# Side-chain swaps in an antibody against the Der KH-like domain

The target is the KH-like domain of the GTPase Der from Stenotrophomonas maltophilia: KTFTTSEVNKALEVAYETNPPPTIRGHVSKLRYVHPAGANPPTFIVHGTRLKELQESYKRYLENFFRKRFKLIGTPVSFIFREGT

The starting antibody Fv, with each chain numbered sequentially, is: VH: QVQLQQSGPRLVRPSQTLSLTCAISGDSADLTSAIWSWIRQSPSRGLEWLGRTYYNEEWTNDYAVSVKSRITVNPDTSRNQFTLQLNSVTPEDTALYYCARRGLSLRSGEGTGIRYWGQGTLVTVSS VL: QSALTQPASVSGSPGQSITISCTGTSSVIRYINYVNWYQQHPDKAPKVLLYEASERASGVSSRFSGSKSGNTASLTISGLQAEDQADYHCSSRLNPRTRVFGGGTKLTVL

Co-folded model of the target and the binder:
């Protein structure tokens, strides 16, 4: 299954608004946009700031959100987090 | 541009169910691509966030603890609207009720704020 | 008692700067970076001014600015004008899935 950049960004926006990353040491991670990058397994590349500080629990939240949204239950999904300047 | 148009009765008797509808129109009025909320306002309590609904494979609801036992928010994609039901109302539920849509753009100035509001419906609960 | 506390009223003269505080209980402190500010004129729905504590919404004058310290968010209005007379509300998350508003602040411009 393939994904459009538009639909994956809408999913990220809803996931962020529903449950944004908590503040870590006075700073907040920002998720700016996402694009699909592969299908076997489904892979999503998230761009933003302070992404190395994301807790593993938050990364699991995003994976579960996308797995539900795109009906990938039982399918491993992969997220790659890239920081931009 | 998104427009939210509210409808519903303005007088409800105690112990009855308050039911309001919010119809969505305009560009990008797709219910499944946003988060839809109900908020009320009274002189004694100010603004109160009541709850929301959003789609992620299925519709999910989150409600304020103060009303969680009495509230239901229902989306209706066929009519492009969503409703509020608040059961067992008392005069303390008298308020101006707003439906609302949160801004959804990680890269623009819409942010996490509530940008789009309905016109408001003043509901009086009295016997 | 609301989880967000605002002063009931503030006043100022045209040209002055004023600050409205929004102080959270311990349950909202971790979300202080997600405080939103709204302006509400009589008989109108609220209009978002600031989000994420300090980011101005599209079309909002640079006279409105926000800051945070500890569990307190602040809205500052510089160069007060008559049309700034309104109610001001802060809002934040109570937990990841629910929201709360402050009690509101009435600003009077003399």

All structures and outcomes here are computed rather than measured, with each swap's effect inferred from a prediction of the complex.

## Heavy Leu104 to Lys

Heavy Leu104, in CDR-H3, only grazes target Glu13. The takeaway for lysine here is that predicted binding holds steady. Lysine packs against Glu13 without forming a salt bridge, which may be why its charge adds nothing. The starting design remains the current lead.

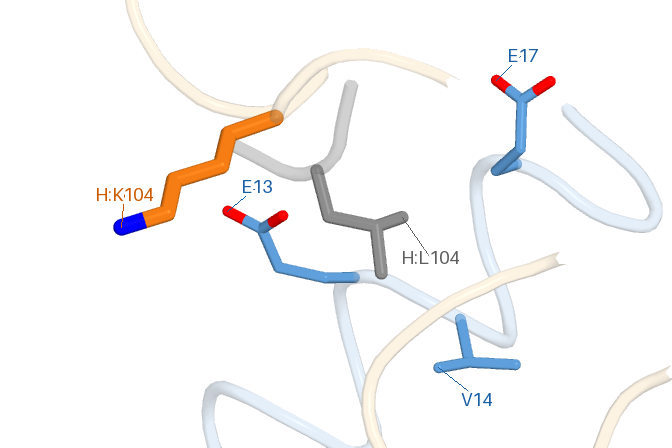
Heavy Leu104 to Lys, with the old side chain gray, the new one orange, and target Glu13, Val14 and Glu17 blue. Here and below, any dashes link polar atoms that lie close in one sampled model; only those that persist from model to model count as bonds in the text.

## Light Tyr34 to Pro

In CDR-L1, light Tyr34 rests on target Pro20 and Val28 and hydrogen-bonds to the backbone of target Pro21. The binder with proline is predicted to underperform the current lead. No reliable pose emerges, so contacts cannot explain the result.

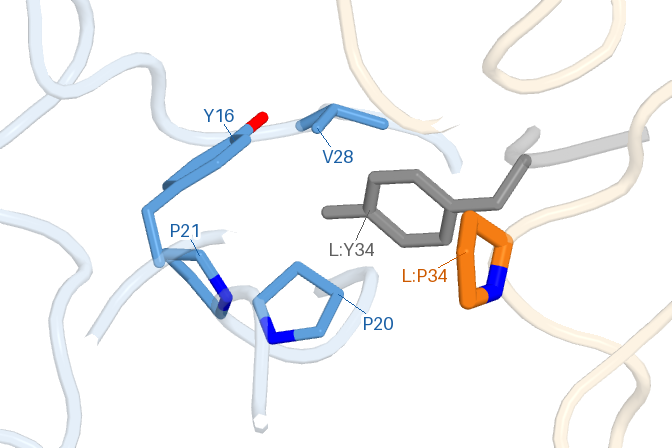
Light Tyr34 to Pro, beside target Tyr16, Pro20, Pro21 and Val28.

## Heavy Thr112 to Pro

Heavy Thr112, in CDR-H3, brushes target Tyr16 and Glu17. The proline variant keeps its predicted affinity. The ring settles against Glu17, apparently to little effect, and the swap is set aside.

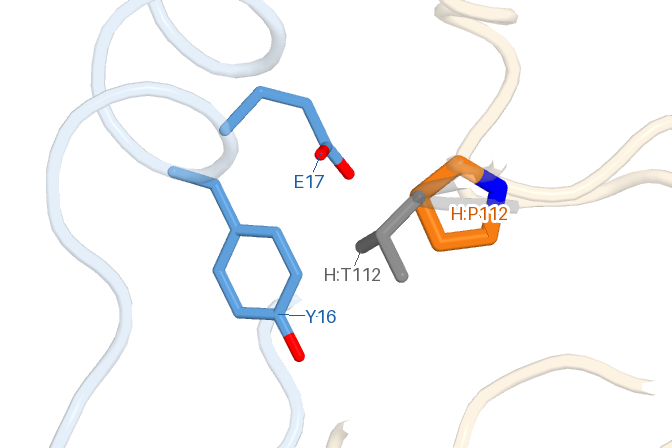
Heavy Thr112 to Pro, beside target Tyr16 and Glu17.

## Heavy Leu106 to Asn

Heavy Leu106, also in CDR-H3, lies against target Glu13, Tyr16 and Arg32. Introducing asparagine conserves the modelled affinity. It makes no lasting contact, but heavy Arg52 gains a salt bridge to target Glu17, which may compensate. The current lead stands.

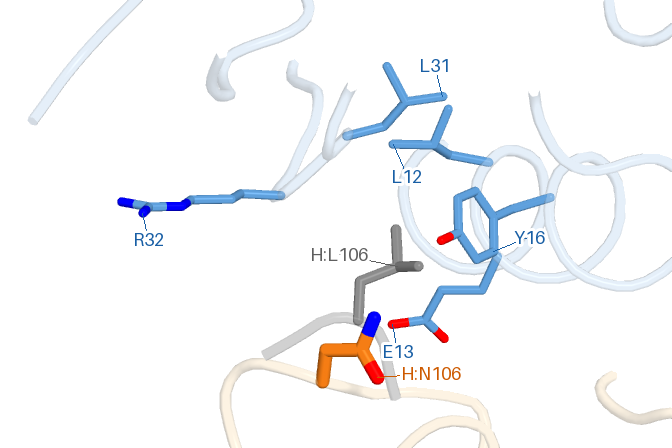
Heavy Leu106 to Asn, among target Leu12, Glu13, Tyr16, Leu31 and Arg32.

## Light Tyr34 to Ile

This swap removes the light-chain tyrosine that meets target Pro20, Pro21 and Val28. The variant is likely on par with the current lead, and is not adopted. Isoleucine only skims target Tyr16 and Pro20, so the tyrosine's contacts seem dispensable here. Proline's penalty may therefore come from its constrained backbone.

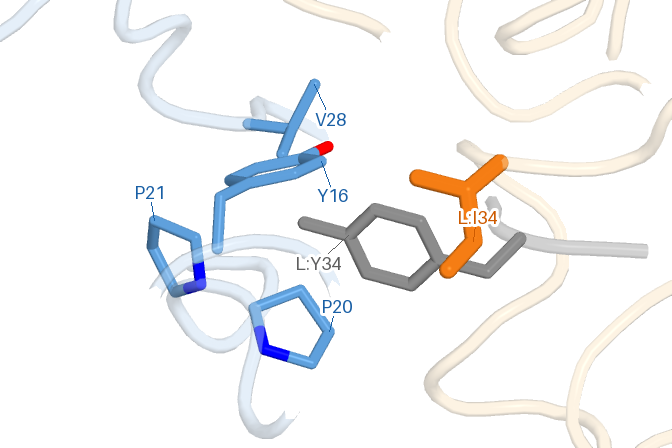
Light Tyr34 to Ile, beside target Tyr16, Pro20, Pro21 and Val28.

## Heavy Ile35 to Val

Heavy Ile35, in CDR-H1, presses on Val14 and Glu17 of a target helix. The bottom line on valine is greatly improved predicted binding, and this variant becomes the current lead.

Valine, one carbon smaller, keeps the Glu17 contact and gives up Val14. It may let the helix seat more comfortably, though the contacts alone do not explain so large a gain.

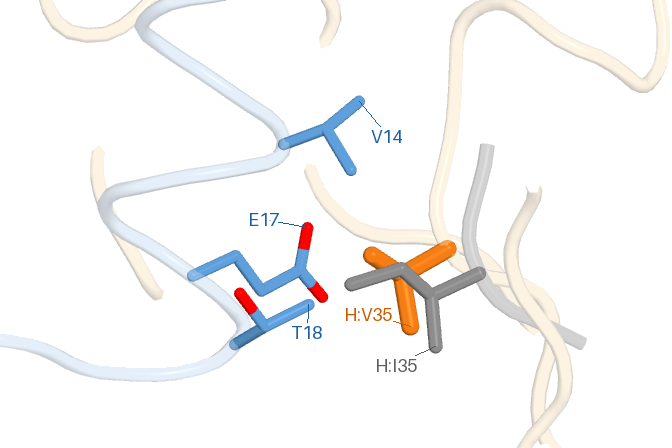
Heavy Ile35 to Val, beside target Val14, Glu17 and Thr18.

## Heavy Thr112 to Pro, with heavy Val35 in place

In the current lead, heavy Thr112 packs against target Tyr16. The takeaway for proline this time is that predicted binding deteriorates sharply. Proline scarcely reaches Tyr16, and light Arg93 loses its hydrogen bond to the target Glu17 backbone. The same swap was neutral earlier, so its effect seems to depend on the surrounding residues.

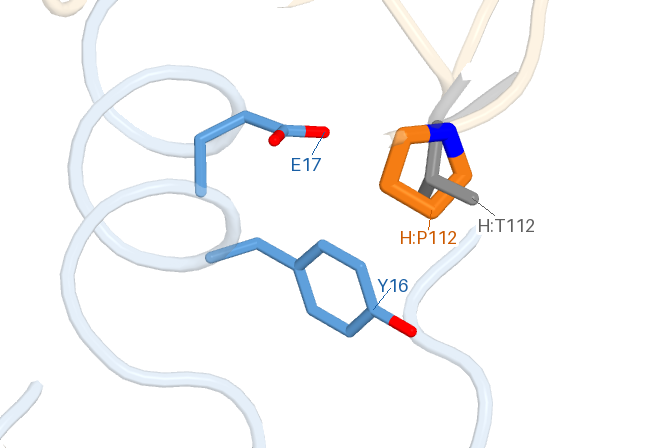
Heavy Thr112 to Pro, near target Tyr16 and Glu17.

## Heavy Tyr54 to Arg

Heavy Tyr54, in CDR-H2, covers target Val14 and Thr18. With arginine, the binder is expected to fall short of the current lead. Arginine hydrogen-bonds to Thr18 but loses the ring's packing, and heavy Arg52 loses its bond to the Thr18 backbone. A flexible, charged side chain probably suits this partly nonpolar patch less well.

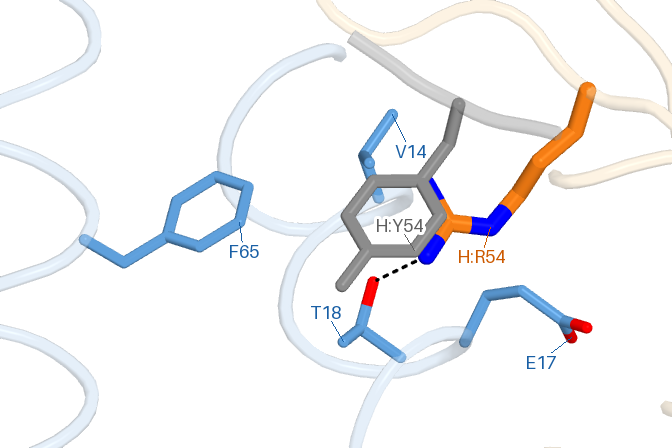
Heavy Tyr54 to Arg, among target Val14, Glu17, Thr18 and Phe65.

## Heavy Leu106 to Ile

Heavy Leu106 touches target Glu13, Tyr16 and Arg32, and its backbone hydrogen-bonds to Glu13. The isoleucine variant suffers a large loss of predicted affinity. It still meets Glu13 and Tyr16, but the Arg32 contact and the hydrogen bond disappear. Isoleucine branches closer to the backbone than leucine, which may alter how the loop lies.

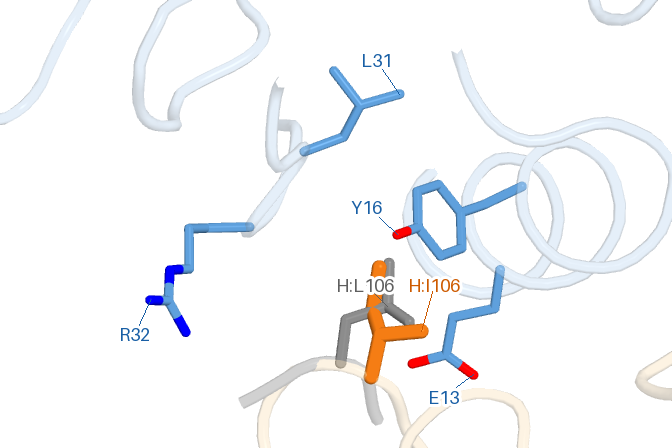
Heavy Leu106 to Ile, among target Glu13, Tyr16, Leu31 and Arg32.

## Light Arg99 to Tyr

Light Arg99, in CDR-L3, forms a salt bridge with target Glu17. Introducing tyrosine improves the computed affinity, and this variant becomes the current lead.

Tyrosine hydrogen-bonds to Glu17 while light Arg93 takes up a salt bridge to it. The glutamate thus keeps a charged partner, plausibly with less crowding of positive charges around it.

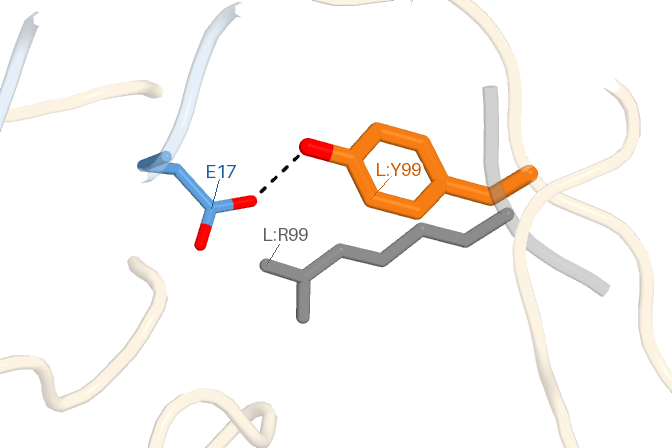
Light Arg99 to Tyr, beside target Glu17.

## Heavy Thr112 to Pro, with light Tyr99 in place

Heavy Thr112 still leans on target Tyr16. With proline, the design is likely a poorer binder than the current lead. The ring only grazes target Glu17, and heavy Leu106 loses its backbone bond to target Glu13, suggesting that this version of the loop accommodates proline poorly.

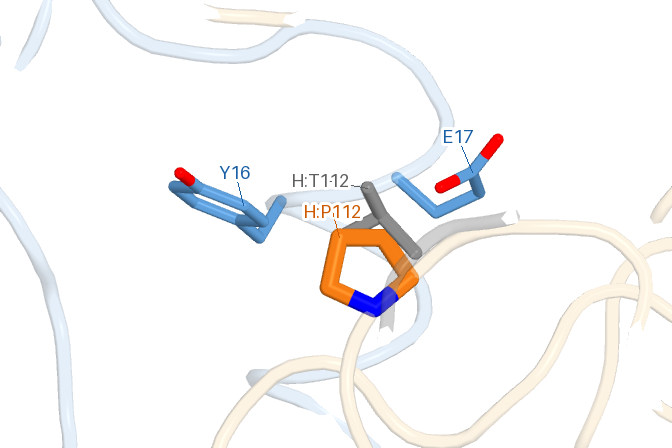
Heavy Thr112 to Pro, shown with target Tyr16 and Glu17.

## Heavy Tyr54 to Leu, heavy Asn56 to Glu and light Pro96 to Trp

Heavy Tyr54 covers target Val14 and Thr18. Nearby, heavy Asn56 packs against target Phe65 and Arg69 and bonds to the Phe65 backbone. Light Pro96, in CDR-L3, skims target Thr18, Asn19 and Pro20. The bottom line on these swaps together is poorer predicted binding.

Tryptophan reaches target Thr18, Asn19 and Tyr61, but leucine and glutamate pack only on Val14. Losing the hold on Phe65 may outweigh the new packing, although no single swap can be blamed.

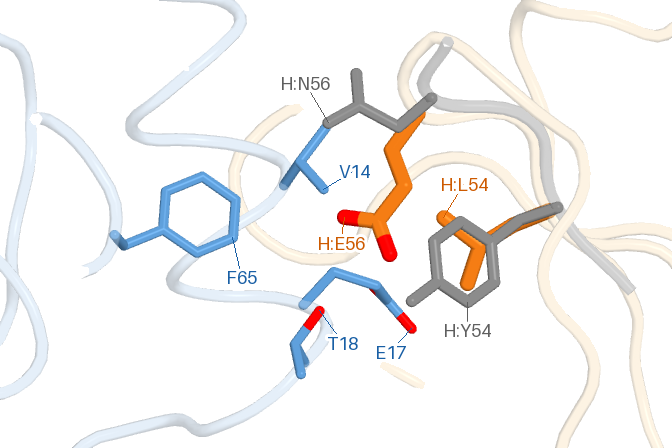
Heavy Asn56 to Glu and Tyr54 to Leu near target Val14, Glu17, Thr18 and Phe65, with the old binder overlaid on the new pose.

## Heavy Ser33 to Thr, Arg102 to Gly and Thr112 to Pro

Heavy Ser33, in CDR-H1, lightly touches target Lys10, Val14 and Arg69. In CDR-H3, heavy Arg102 packs and pairs its charge with target Glu17, while heavy Thr112 rests on target Tyr16. The binder with all three swaps is predicted to outbind the current lead, and replaces it.

Threonine packs against Lys10, and proline against target Glu17 and Pro20. Glycine hardly touches Glu17, but the backbone of heavy Gly103 now hydrogen-bonds to it, and heavy Leu104 reaches Tyr16. Removing the bulky arginine may let the loop settle in a way that suits proline, which never helped alone. The credit belongs to the combination.

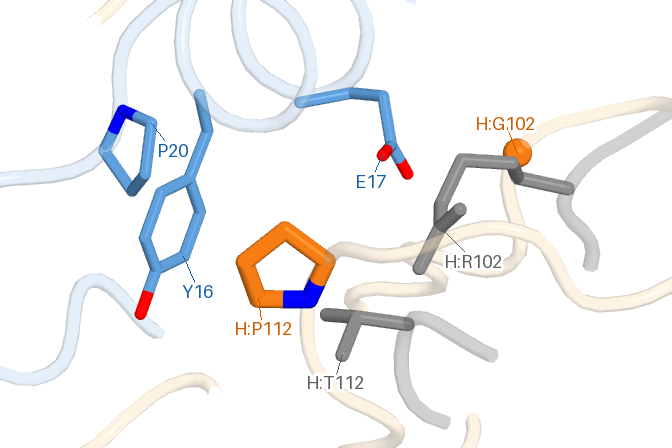
Heavy Thr112 to Pro and Arg102 to Gly, beside target Tyr16, Glu17 and Pro20.

## Heavy Gly113 to Tyr

Heavy Gly113, in CDR-H3, hydrogen-bonds to target Glu17 through its backbone. The tyrosine variant loses predicted affinity. That bond disappears, as do the backbone bonds from heavy Gly103 to Glu17 and from heavy Gly109 to target Lys30. Adding a side chain probably distorts the loop.

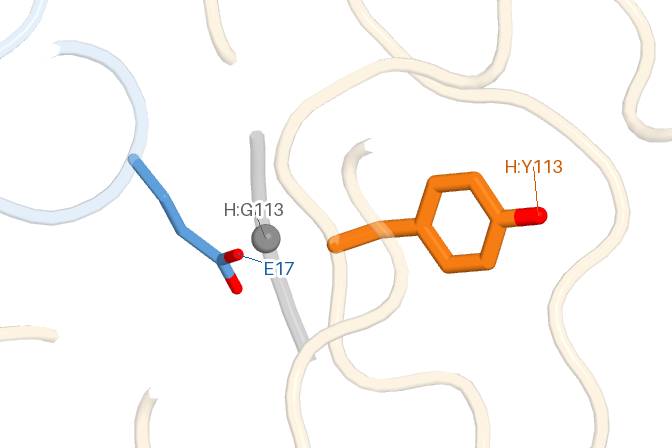
Heavy Gly113 to Tyr, beside target Glu17.

## Heavy Pro112 to Arg

Heavy Pro112 sits against target Glu17 and Pro20. Introducing arginine compromises the modelled affinity. Arginine forms a salt bridge with target Glu13, packs on target Tyr16 and bonds to the target Leu31 backbone. However, heavy Gly103 loses its Glu17 bond, and heavy Leu104 its packing on Glu13 and Tyr16. The new contacts seem to come at too high a cost to the rest of the loop.

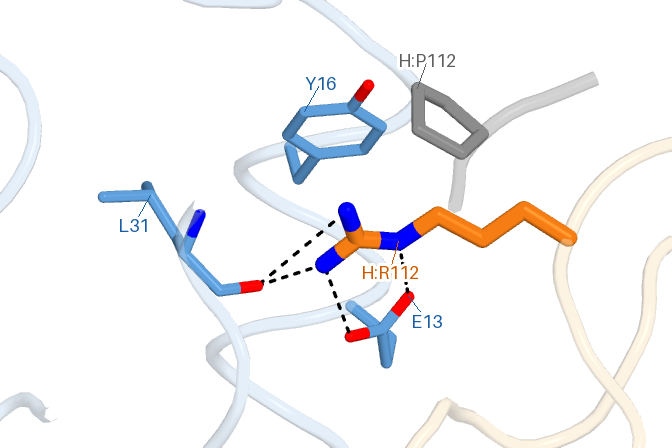
Heavy Pro112 to Arg near target Glu13, Tyr16 and Leu31, with the old binder overlaid on the new pose.

## Heavy Asn56 to Asp, Leu104 to Phe and Leu106 to Ile

Heavy Asn56 bonds to the backbones of target Phe65 and Arg69. Heavy Leu104 lies on target Glu13, Tyr16 and Glu17, and heavy Leu106 on target Asn9, Leu12, Glu13, Tyr16 and Arg32. This variant is likely a far poorer binder than the current lead.

Aspartate, lacking asparagine's hydrogen-bond donor, only packs on Phe65. Phenylalanine retains just Glu13, and isoleucine shifts to target Arg32 and Tyr33. The isoleucine swap hurt an earlier lead by itself, so it is a suspect, but its share here is unknown.

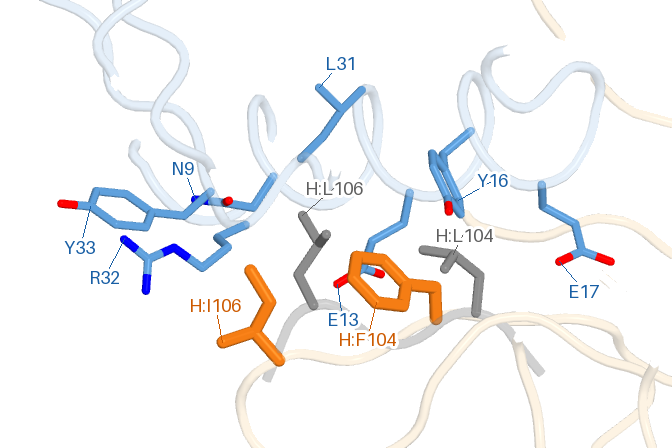
Heavy Leu106 to Ile and Leu104 to Phe, among target Asn9, Glu13, Tyr16, Glu17, Leu31, Arg32 and Tyr33.

## Heavy Leu106 to Asn, with heavy Gly102 and Pro112 in place

Heavy Leu106 spans the target helix, from Asn9 to Tyr16, and the strand carrying Arg32. The takeaway for asparagine here is that predicted binding deteriorates. It merely brushes target Glu13, and heavy Leu104 loses its hold on target Glu17. This swap was neutral in the starting design, perhaps because leucine was less extensively packed there.

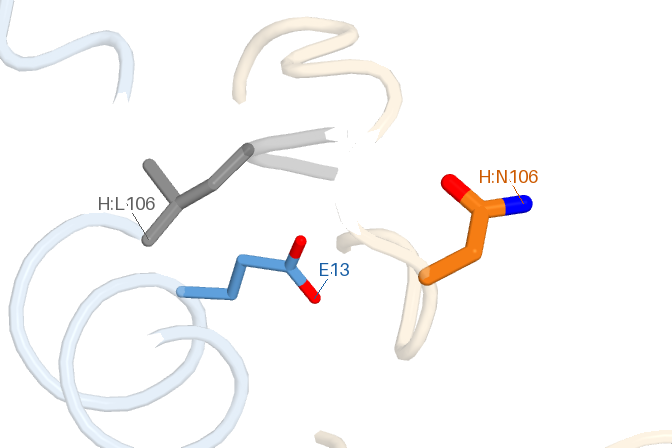
Heavy Leu106 to Asn near target Glu13, with the old binder overlaid on the new pose.

## Heavy Gly113 to Ala

This swap adds just a methyl group to heavy Gly113, whose backbone bonds to target Glu17. The bottom line on alanine is poorer predicted binding. The bond is lost, and heavy Pro112 no longer packs on target Pro20. Since small and large replacements both hurt, the loop probably needs glycine's compactness or backbone freedom.

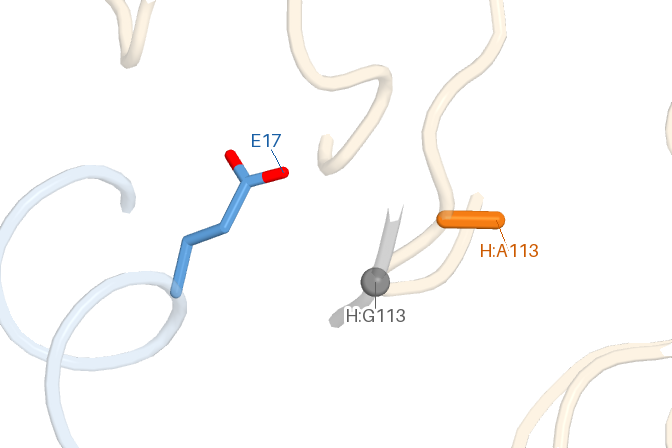
Heavy Gly113 to Ala, beside target Glu17.

## What this target wants from a binder

The best design carries heavy Ser33 to Thr, Ile35 to Val, Arg102 to Gly and Thr112 to Pro, plus light Arg99 to Tyr. It has a confidently modelled interface and is predicted to bind far better than the start.

Its sequence is: VH: QVQLQQSGPRLVRPSQTLSLTCAISGDSADLTTAVWSWIRQSPSRGLEWLGRTYYNEEWTNDYAVSVKSRITVNPDTSRNQFTLQLNSVTPEDTALYYCARGGLSLRSGEGPGIRYWGQGTLVTVSS VL: QSALTQPASVSGSPGQSITISCTGTSSVIRYINYVNWYQQHPDKAPKVLLYEASERASGVSSRFSGSKSGNTASLTISGLQAEDQADYHCSSRLNPRTYVFGGGTKLTVL

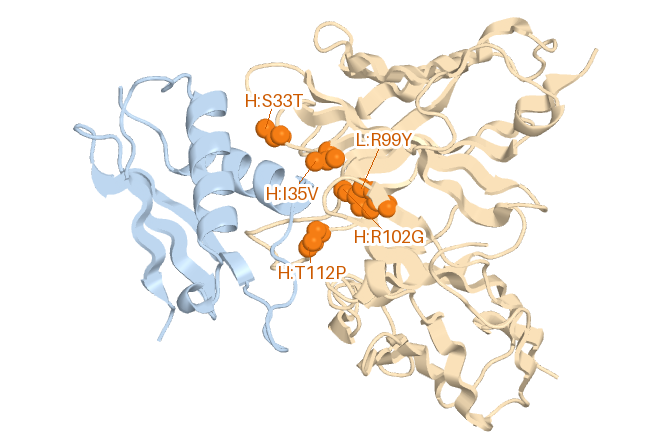
The final complex, with the target pale blue, the binder pale orange, and side chains that differ from the start as orange spheres.

The predictions favor an interface centred on target Glu17, with a compact valine at heavy 35, tyrosine at light 99 alongside light Arg93, and backbone hydrogen bonds from CDR-H3. In that loop they favor glycine at heavy 113 and leucines at heavy 104 and 106, lying across target Glu13 and Tyr16. Heavy Pro112 is favored only in company with heavy Gly102 and Thr33.

On one flank, they favor keeping aromatic heavy Tyr54 over target Val14 and Thr18, and neutral heavy Asn56 against target Phe65 and Arg69, though the latter is never varied alone. On the other, light 34 tolerates isoleucine in the starting design.

The predictions disfavor proline at light 34, arginine at heavy 54 or 112, isoleucine at heavy 106, and side chains at heavy 113. Asparagine at heavy 106 is also disfavored once that position is extensively packed.